# Side-chain replacements in a minibinder against lumazine synthase

This site on 6,7-dimethyl-8-ribityllumazine synthase from Pseudomonadota poses a mixed chemical problem. Its helices and loops place nonpolar and aromatic side chains beside charged groups and exposed backbone, so a binder has to cover greasy surface without stranding polar atoms. Here a script chose replacements in a 64-residue minibinder, each trial starting from the best design so far. All structures and binding outcomes were computed predictions, and none was measured experimentally.

Target sequence: MYNIAIVTSQFNEPVTHKLTAGAKDFFNQVSEKINVSDYFKVPGAVELPLFCSRLAKTKKYDAILMLGAVIYGETDHYDYVCQQVSYGCQQVALKYDIPVIFGILTCQTAELAFARVGGEKGNKGFSCAKALIETLDELALIE

Starting binder sequence: DDDDDDRKREVIFVEEIIDDDDNITIWIVVKYYNKDGKPYYYNYEFRYDADTGKWELSVKPFGH

Residue names such as P14 refer to the target unless assigned to the binder, and numbered positions always belong to the binder. The starting design met the target through four strands and a C-terminal loop.

## Trial 1

The replacements were E to D at position 15, P to L at position 61 and F to Q at position 62. The glutamate had bonded to H17 and K18, the proline had touched F11, and the phenylalanine had sat among N12, P14, V15, I71, A110 and F114. Predicted affinity fell far below that of the starting design, which was retained. The variant could not be placed reliably. Losing nonpolar contact at position 62 may have contributed, although no replacement was isolated.

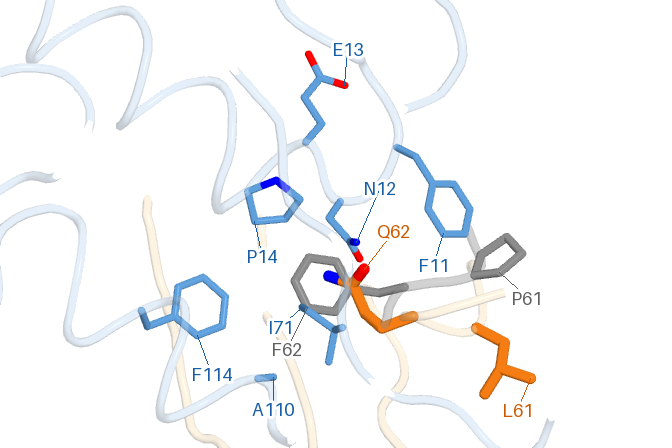
F to Q at position 62 and P to L at position 61 near F11, P14 and I71, with old side chains gray, new ones orange and target residues blue. These views use one predicted model apiece and draw its polar contacts as dashes; the text goes by what most predictions agree on, which may be fewer bonds.

## Trial 2

K to R at position 38 altered a strand 3 residue with no persistent target contact. Next to the starting design, the variant was predicted to bind about equally well, and it was not kept. The arginine only grazed Y72, consistent with a peripheral position.

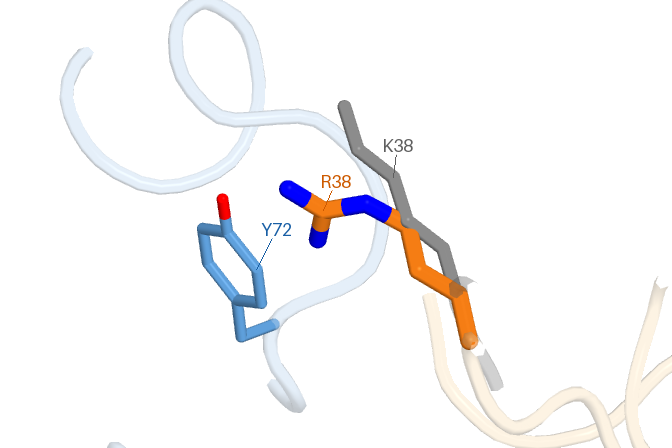
K to R at position 38, beside target Y72.

## Trial 3

H to P at position 64 changed the terminal residue, which had touched F11 and hydrogen-bonded through its backbone to N12 and I71. The predicted result was a gain in binding, and this variant became the best design so far. Proline lay against I71, H77 and Y78, binder G63 gained a backbone hydrogen bond with I71, and binder Y41 reached T109. Proline is rigid and lacks an amide hydrogen, so it may have settled the loop into a better-fitting arrangement.

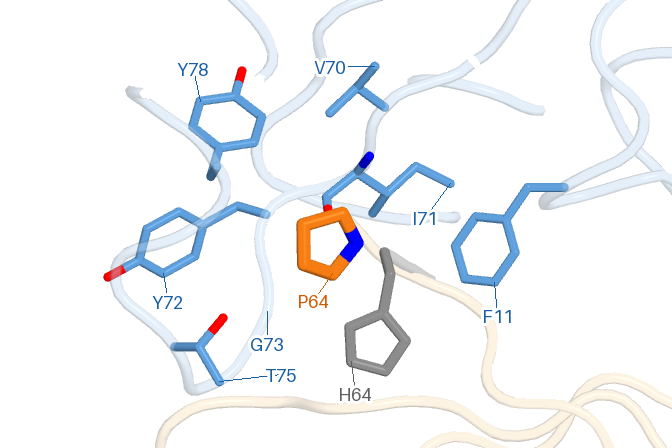
H to P at position 64, near target F11, I71 and Y78.

## Trial 4

This trial combined E to L at position 15, Y to L at position 41 and N to K at position 43. The glutamate had engaged H17 and K18, and the asparagine had touched P14. The tyrosine, on strand 3, had rested on T109 and A110 and hydrogen-bonded to E111 and the A110 backbone. Computed affinity was greatly lowered, and the variant was discarded. No dependable pose emerged, but leucine side chains could not have supplied the former polar bonds.

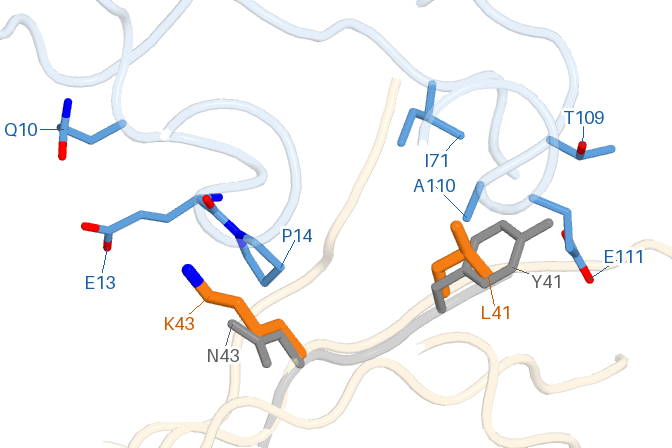
Y to L at position 41 and N to K at position 43, overlaid on the earlier pose near target P14, A110 and E111.

## Trial 5

I to L at position 17 altered a strand 1 residue that lay against H17. The variant was predicted to bind about as well as the best design so far, and it was not kept. Leucine preserved the contact, suggesting that either isomer served. Binder K38 gained a hydrogen bond to Y72 without evident benefit.

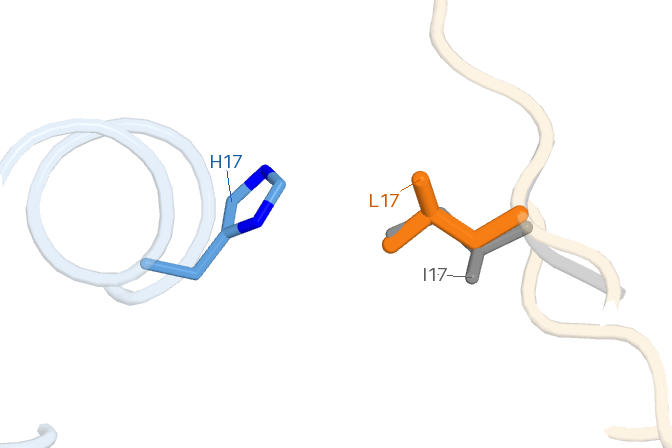
I to L at position 17, beside target H17.

## Trial 6

The replacements were I to Y at position 12, R to K at position 47 and F to T at position 62. The isoleucine had touched E111, the arginine had formed a salt bridge with E13, and the phenylalanine had filled the pocket around P14 and I71. The result was a large loss in predicted binding, and none was kept. Tyrosine added contact with F114, but lysine lost E13 and threonine touched only I71. Binder Y41 also lost its bond to A110. Together, these losses probably outweighed the added contacts.

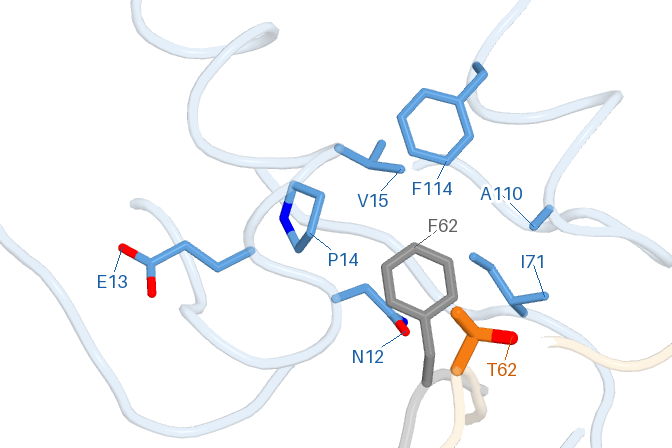
F to T at position 62, near target P14, I71 and F114.

## Trial 7

P to L at position 64 replaced the proline lying against I71, H77 and Y78. Predicted affinity was lowered, so proline stayed. Leucine touched H77, Y78 and V81 and formed a backbone hydrogen bond with I71, while binder Y41 lost T109. Proline's constrained backbone may have mattered more than nonpolar reach.

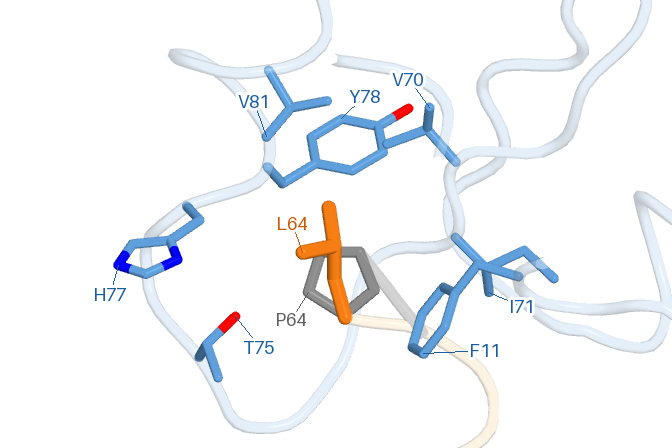
P to L at position 64, near target I71, H77, Y78 and V81.

## Trial 8

This trial combined Y to Q at position 41, F to N at position 62 and P to I at position 64. The old residues had contacted, respectively, T109 through E111, the pocket around P14, and I71, H77 and Y78. The variant was predicted to bind far worse and was dropped. Its placement was uncertain, but exchanging two aromatic rings for polar amides plausibly removed important packing.

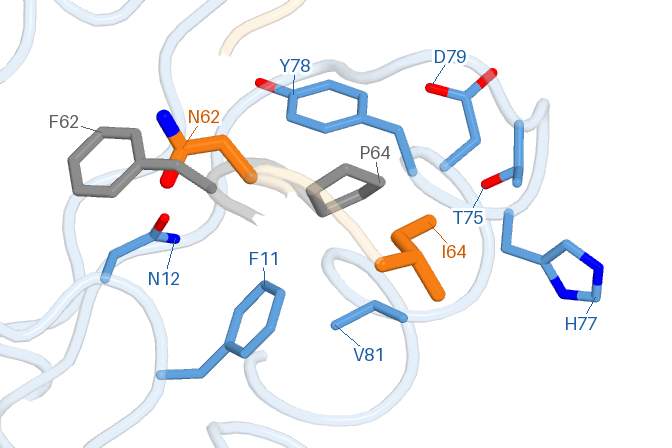
P to I at position 64 and F to N at position 62, near target N12, H77 and Y78.

## Trial 9

G to Y at position 63 added a side chain to a loop residue whose backbone had bonded to N12 and I71. The modelled result was a loss in binding, and glycine stayed. Tyrosine touched F11 and kept the N12 bond, but the I71 bond disappeared, and binder P61 and F62 lost contact with F11 and I71, respectively. Glycine probably allowed a loop shape that tyrosine disfavored.

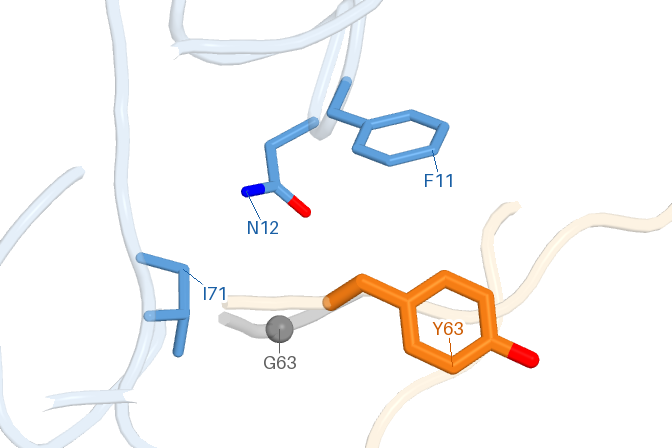
G to Y at position 63, near target F11, N12 and I71.

## Trial 10

N to A at position 34 removed a strand 2 amide that had touched and hydrogen-bonded to E74. Predicted affinity was essentially unchanged, and the replacement was not kept. Alanine made no lasting contact, suggesting that the bond was worth little, as is common where water competes.

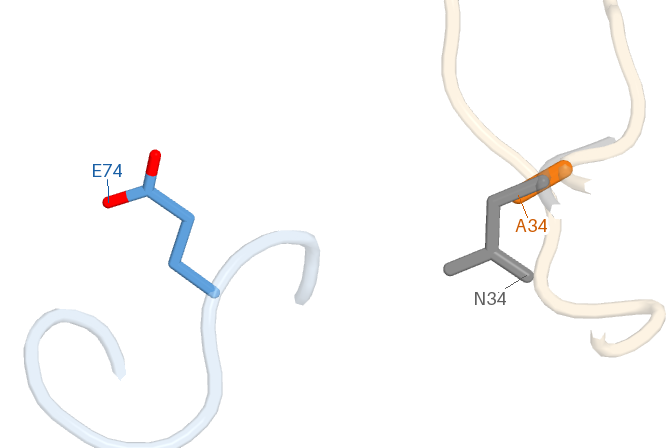
N to A at position 34, beside target E74.

## Trial 11

W to Y at position 27 changed the strand 2 ring covering E13, P14 and H17. The variant was predicted to bind about equally well and was not adopted. Tyrosine kept those contacts and added a hydrogen bond to E13, while the bonds from binder Y41 to E111 and binder G63 to I71 were lost. These changes may have cancelled out.

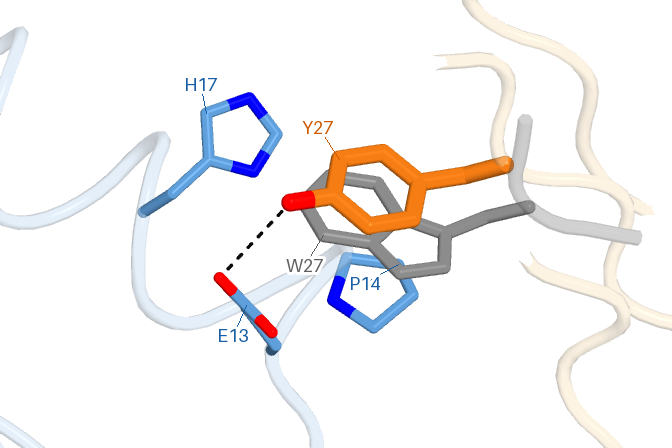
W to Y at position 27, near target E13, P14 and H17.

## Trial 12

The replacements were I to V at position 12, K to R at position 38 and Y to R at position 41. The isoleucine had touched E111, the lysine had brushed Y72, and the tyrosine had engaged T109 through E111. Predicted binding suffered a large loss, and the variant, which had no reliable pose, was discarded. Arginine at position 38 had been neutral in trial 2, so the other replacements were likelier causes.

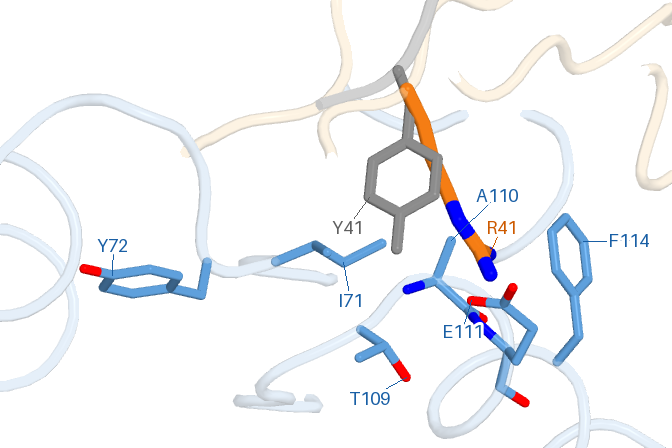
Y to R at position 41, overlaid on the earlier pose near target T109, A110 and E111.

## Trial 13

This trial combined W to F at position 27, E to D at position 45 and V to I at position 59. The tryptophan had covered E13, P14 and H17, the glutamate had sat near the like charge of E13, and the valine had made no consistent contact. Computed affinity was raised, and all three were carried forward. Their contacts were unchanged, but binder I12 gained packing against F114 and binder Y41 against E111. Smaller side chains at positions 27 and 45 may have let the sheet sit closer, although no single replacement could be credited.

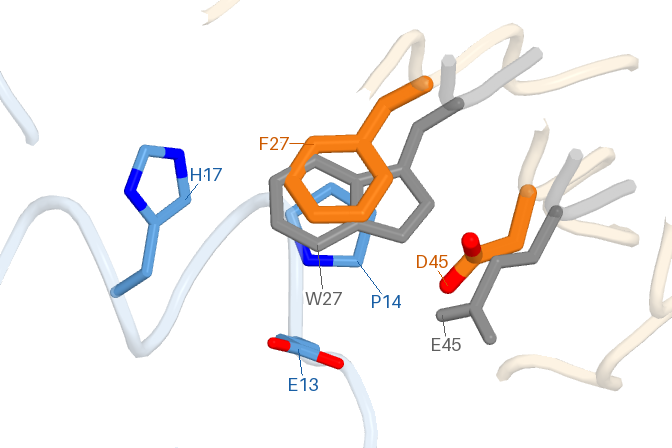
W to F at position 27 and E to D at position 45, near target E13, P14 and H17.

## Trial 14

K to E at position 31 reversed the charge of a strand 2 residue that had formed a salt bridge with E111. The variant was predicted to bind worse than the best design so far, and lysine stayed. Glutamate put a negative charge beside E111, binder Y41 lost its contacts there, and binder I12 lost F114. Repulsion probably loosened this patch.

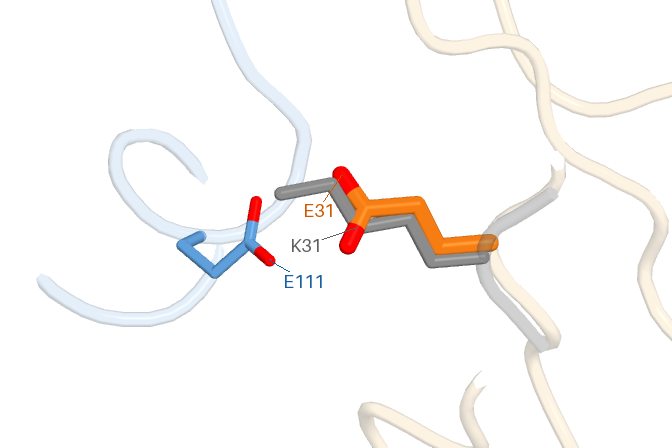
K to E at position 31, beside target E111.

## Trial 15

F to L at position 62 replaced the ring lying among N12, P14, V15, I71, A110 and F114. The result was a predicted gain in binding, and leucine was carried forward. It touched only N12, P14 and I71, so the contacts alone did not explain the gain. A smaller, still nonpolar side chain may have fitted with less strain.

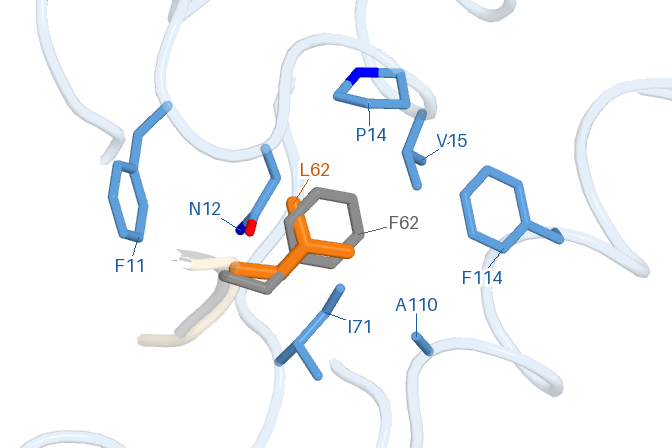
F to L at position 62, near target N12, P14, I71 and F114.

## Trial 16

The replacements were E to L at position 15, F to K at position 27 and Y to V at position 41. The glutamate had bonded to H17 and K18, the phenylalanine had covered E13, P14 and H17, and the tyrosine had bonded to A110 and E111. Predicted affinity dropped steeply, and none was kept. No trustworthy pose was obtained, though removing polar bonds and aromatic packing together was a plausible cause.

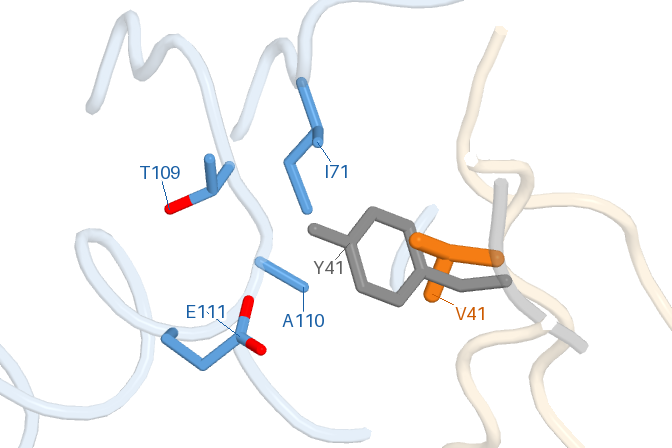
Y to V at position 41, overlaid on the earlier pose near target T109, A110 and E111.

## Trial 17

This trial combined F to W at position 27, N to D at position 34 and P to H at position 64. The phenylalanine had covered E13, P14 and H17, the asparagine had grazed E74, and the proline had rested on H77 and Y78. The variant was predicted to bind worse and was dropped. Tryptophan kept the ring contacts, aspartate made no stable contact, and histidine bonded to H77 and the I71 backbone but left Y78. Binder E15 lost its H17 bond, and binder L62 lost P14. Given trial 3, removing proline probably contributed.

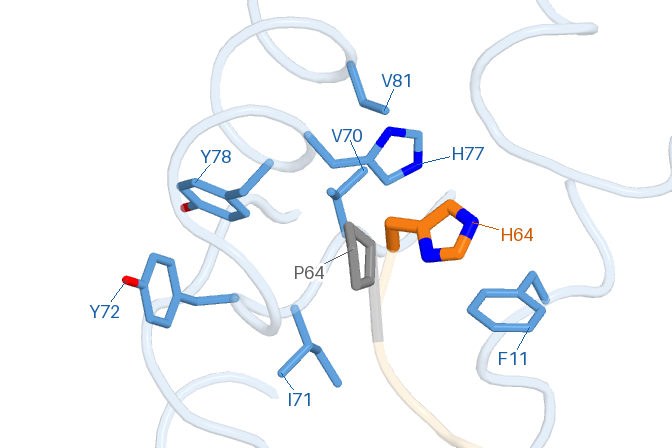
P to H at position 64, near target I71, H77 and Y78.

## Trial 18

L to Y at position 62 replaced the leucine touching N12, P14 and I71. The computed result was a large loss in binding, and leucine stayed. Tyrosine kept those contacts and also reached V15 and A110. Since phenylalanine had been tolerated, the hydroxyl may have crowded the pocket or been buried without a partner.

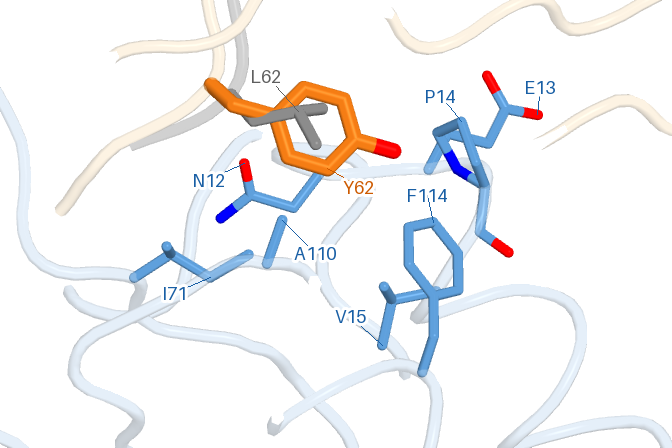
L to Y at position 62, near target P14, V15, I71 and A110.

## Trial 19

The replacements were F to Y at position 13, E to W at position 15 and F to W at position 27. Position 13 had touched P14, K18 and F114, position 15 had bonded to H17 and K18, and position 27 had covered E13, P14 and H17. Predicted affinity was lowered, and none was kept. Positions 13 and 27 retained their contacts, but tryptophan at position 15 merely brushed K18. The lost salt bridge and hydrogen bond were a plausible cause, though not an isolated one.

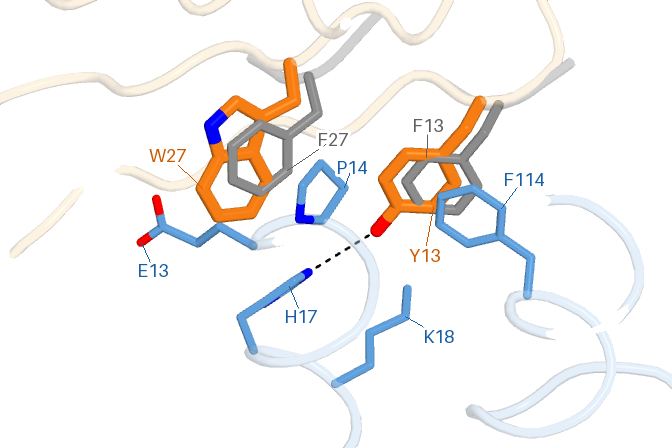
F to Y at position 13 and F to W at position 27, near target P14, H17, K18 and F114.

## The final design

The best design overall came from trial 15 and was predicted to bind far better than the start. It carried the new binder residues F27, D45, I59, L62 and P64, and its interface was modelled with confidence.

Final binder sequence: DDDDDDRKREVIFVEEIIDDDDNITIFIVVKYYNKDGKPYYYNYDFRYDADTGKWELSIKPLGP

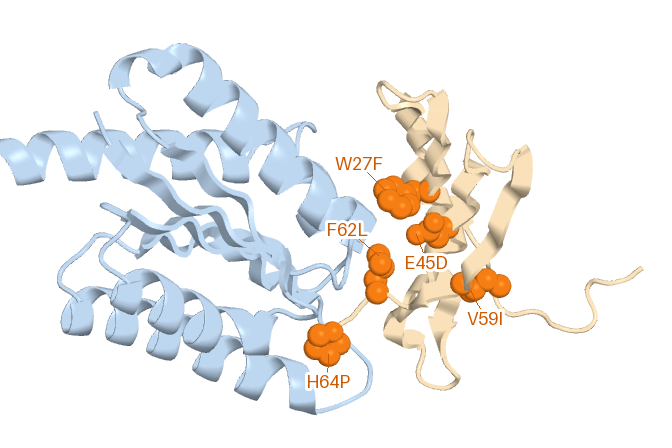
The final complex, with the target pale blue, the binder pale orange and side chains that differ from the start as orange spheres.

## What the target wants from a binder

The clearest preferences lay in the binder's terminal loop. The predictions favored a medium-sized nonpolar residue at position 62 against P14 and I71, with leucine ahead of phenylalanine and tyrosine far behind leucine. They also favored glycine at position 63 for backbone bonds to N12 and I71, and proline at position 64 against H77 and Y78.

On the sheet, they favored a positive charge at position 31 facing E111. The better designs also had an aromatic ring at position 27 over P14 and H17, glutamate at position 15 beside H17 and K18, and tyrosine at position 41 beside A110 and E111, although these features were removed only in combined trials. Positions 17, 34 and 38 tolerated the single replacements tried.

The predictions argued against an acid at position 31, a polar side chain at position 62, a bulky one at position 63 and giving up proline at position 64, even where the replacement touched more of the target.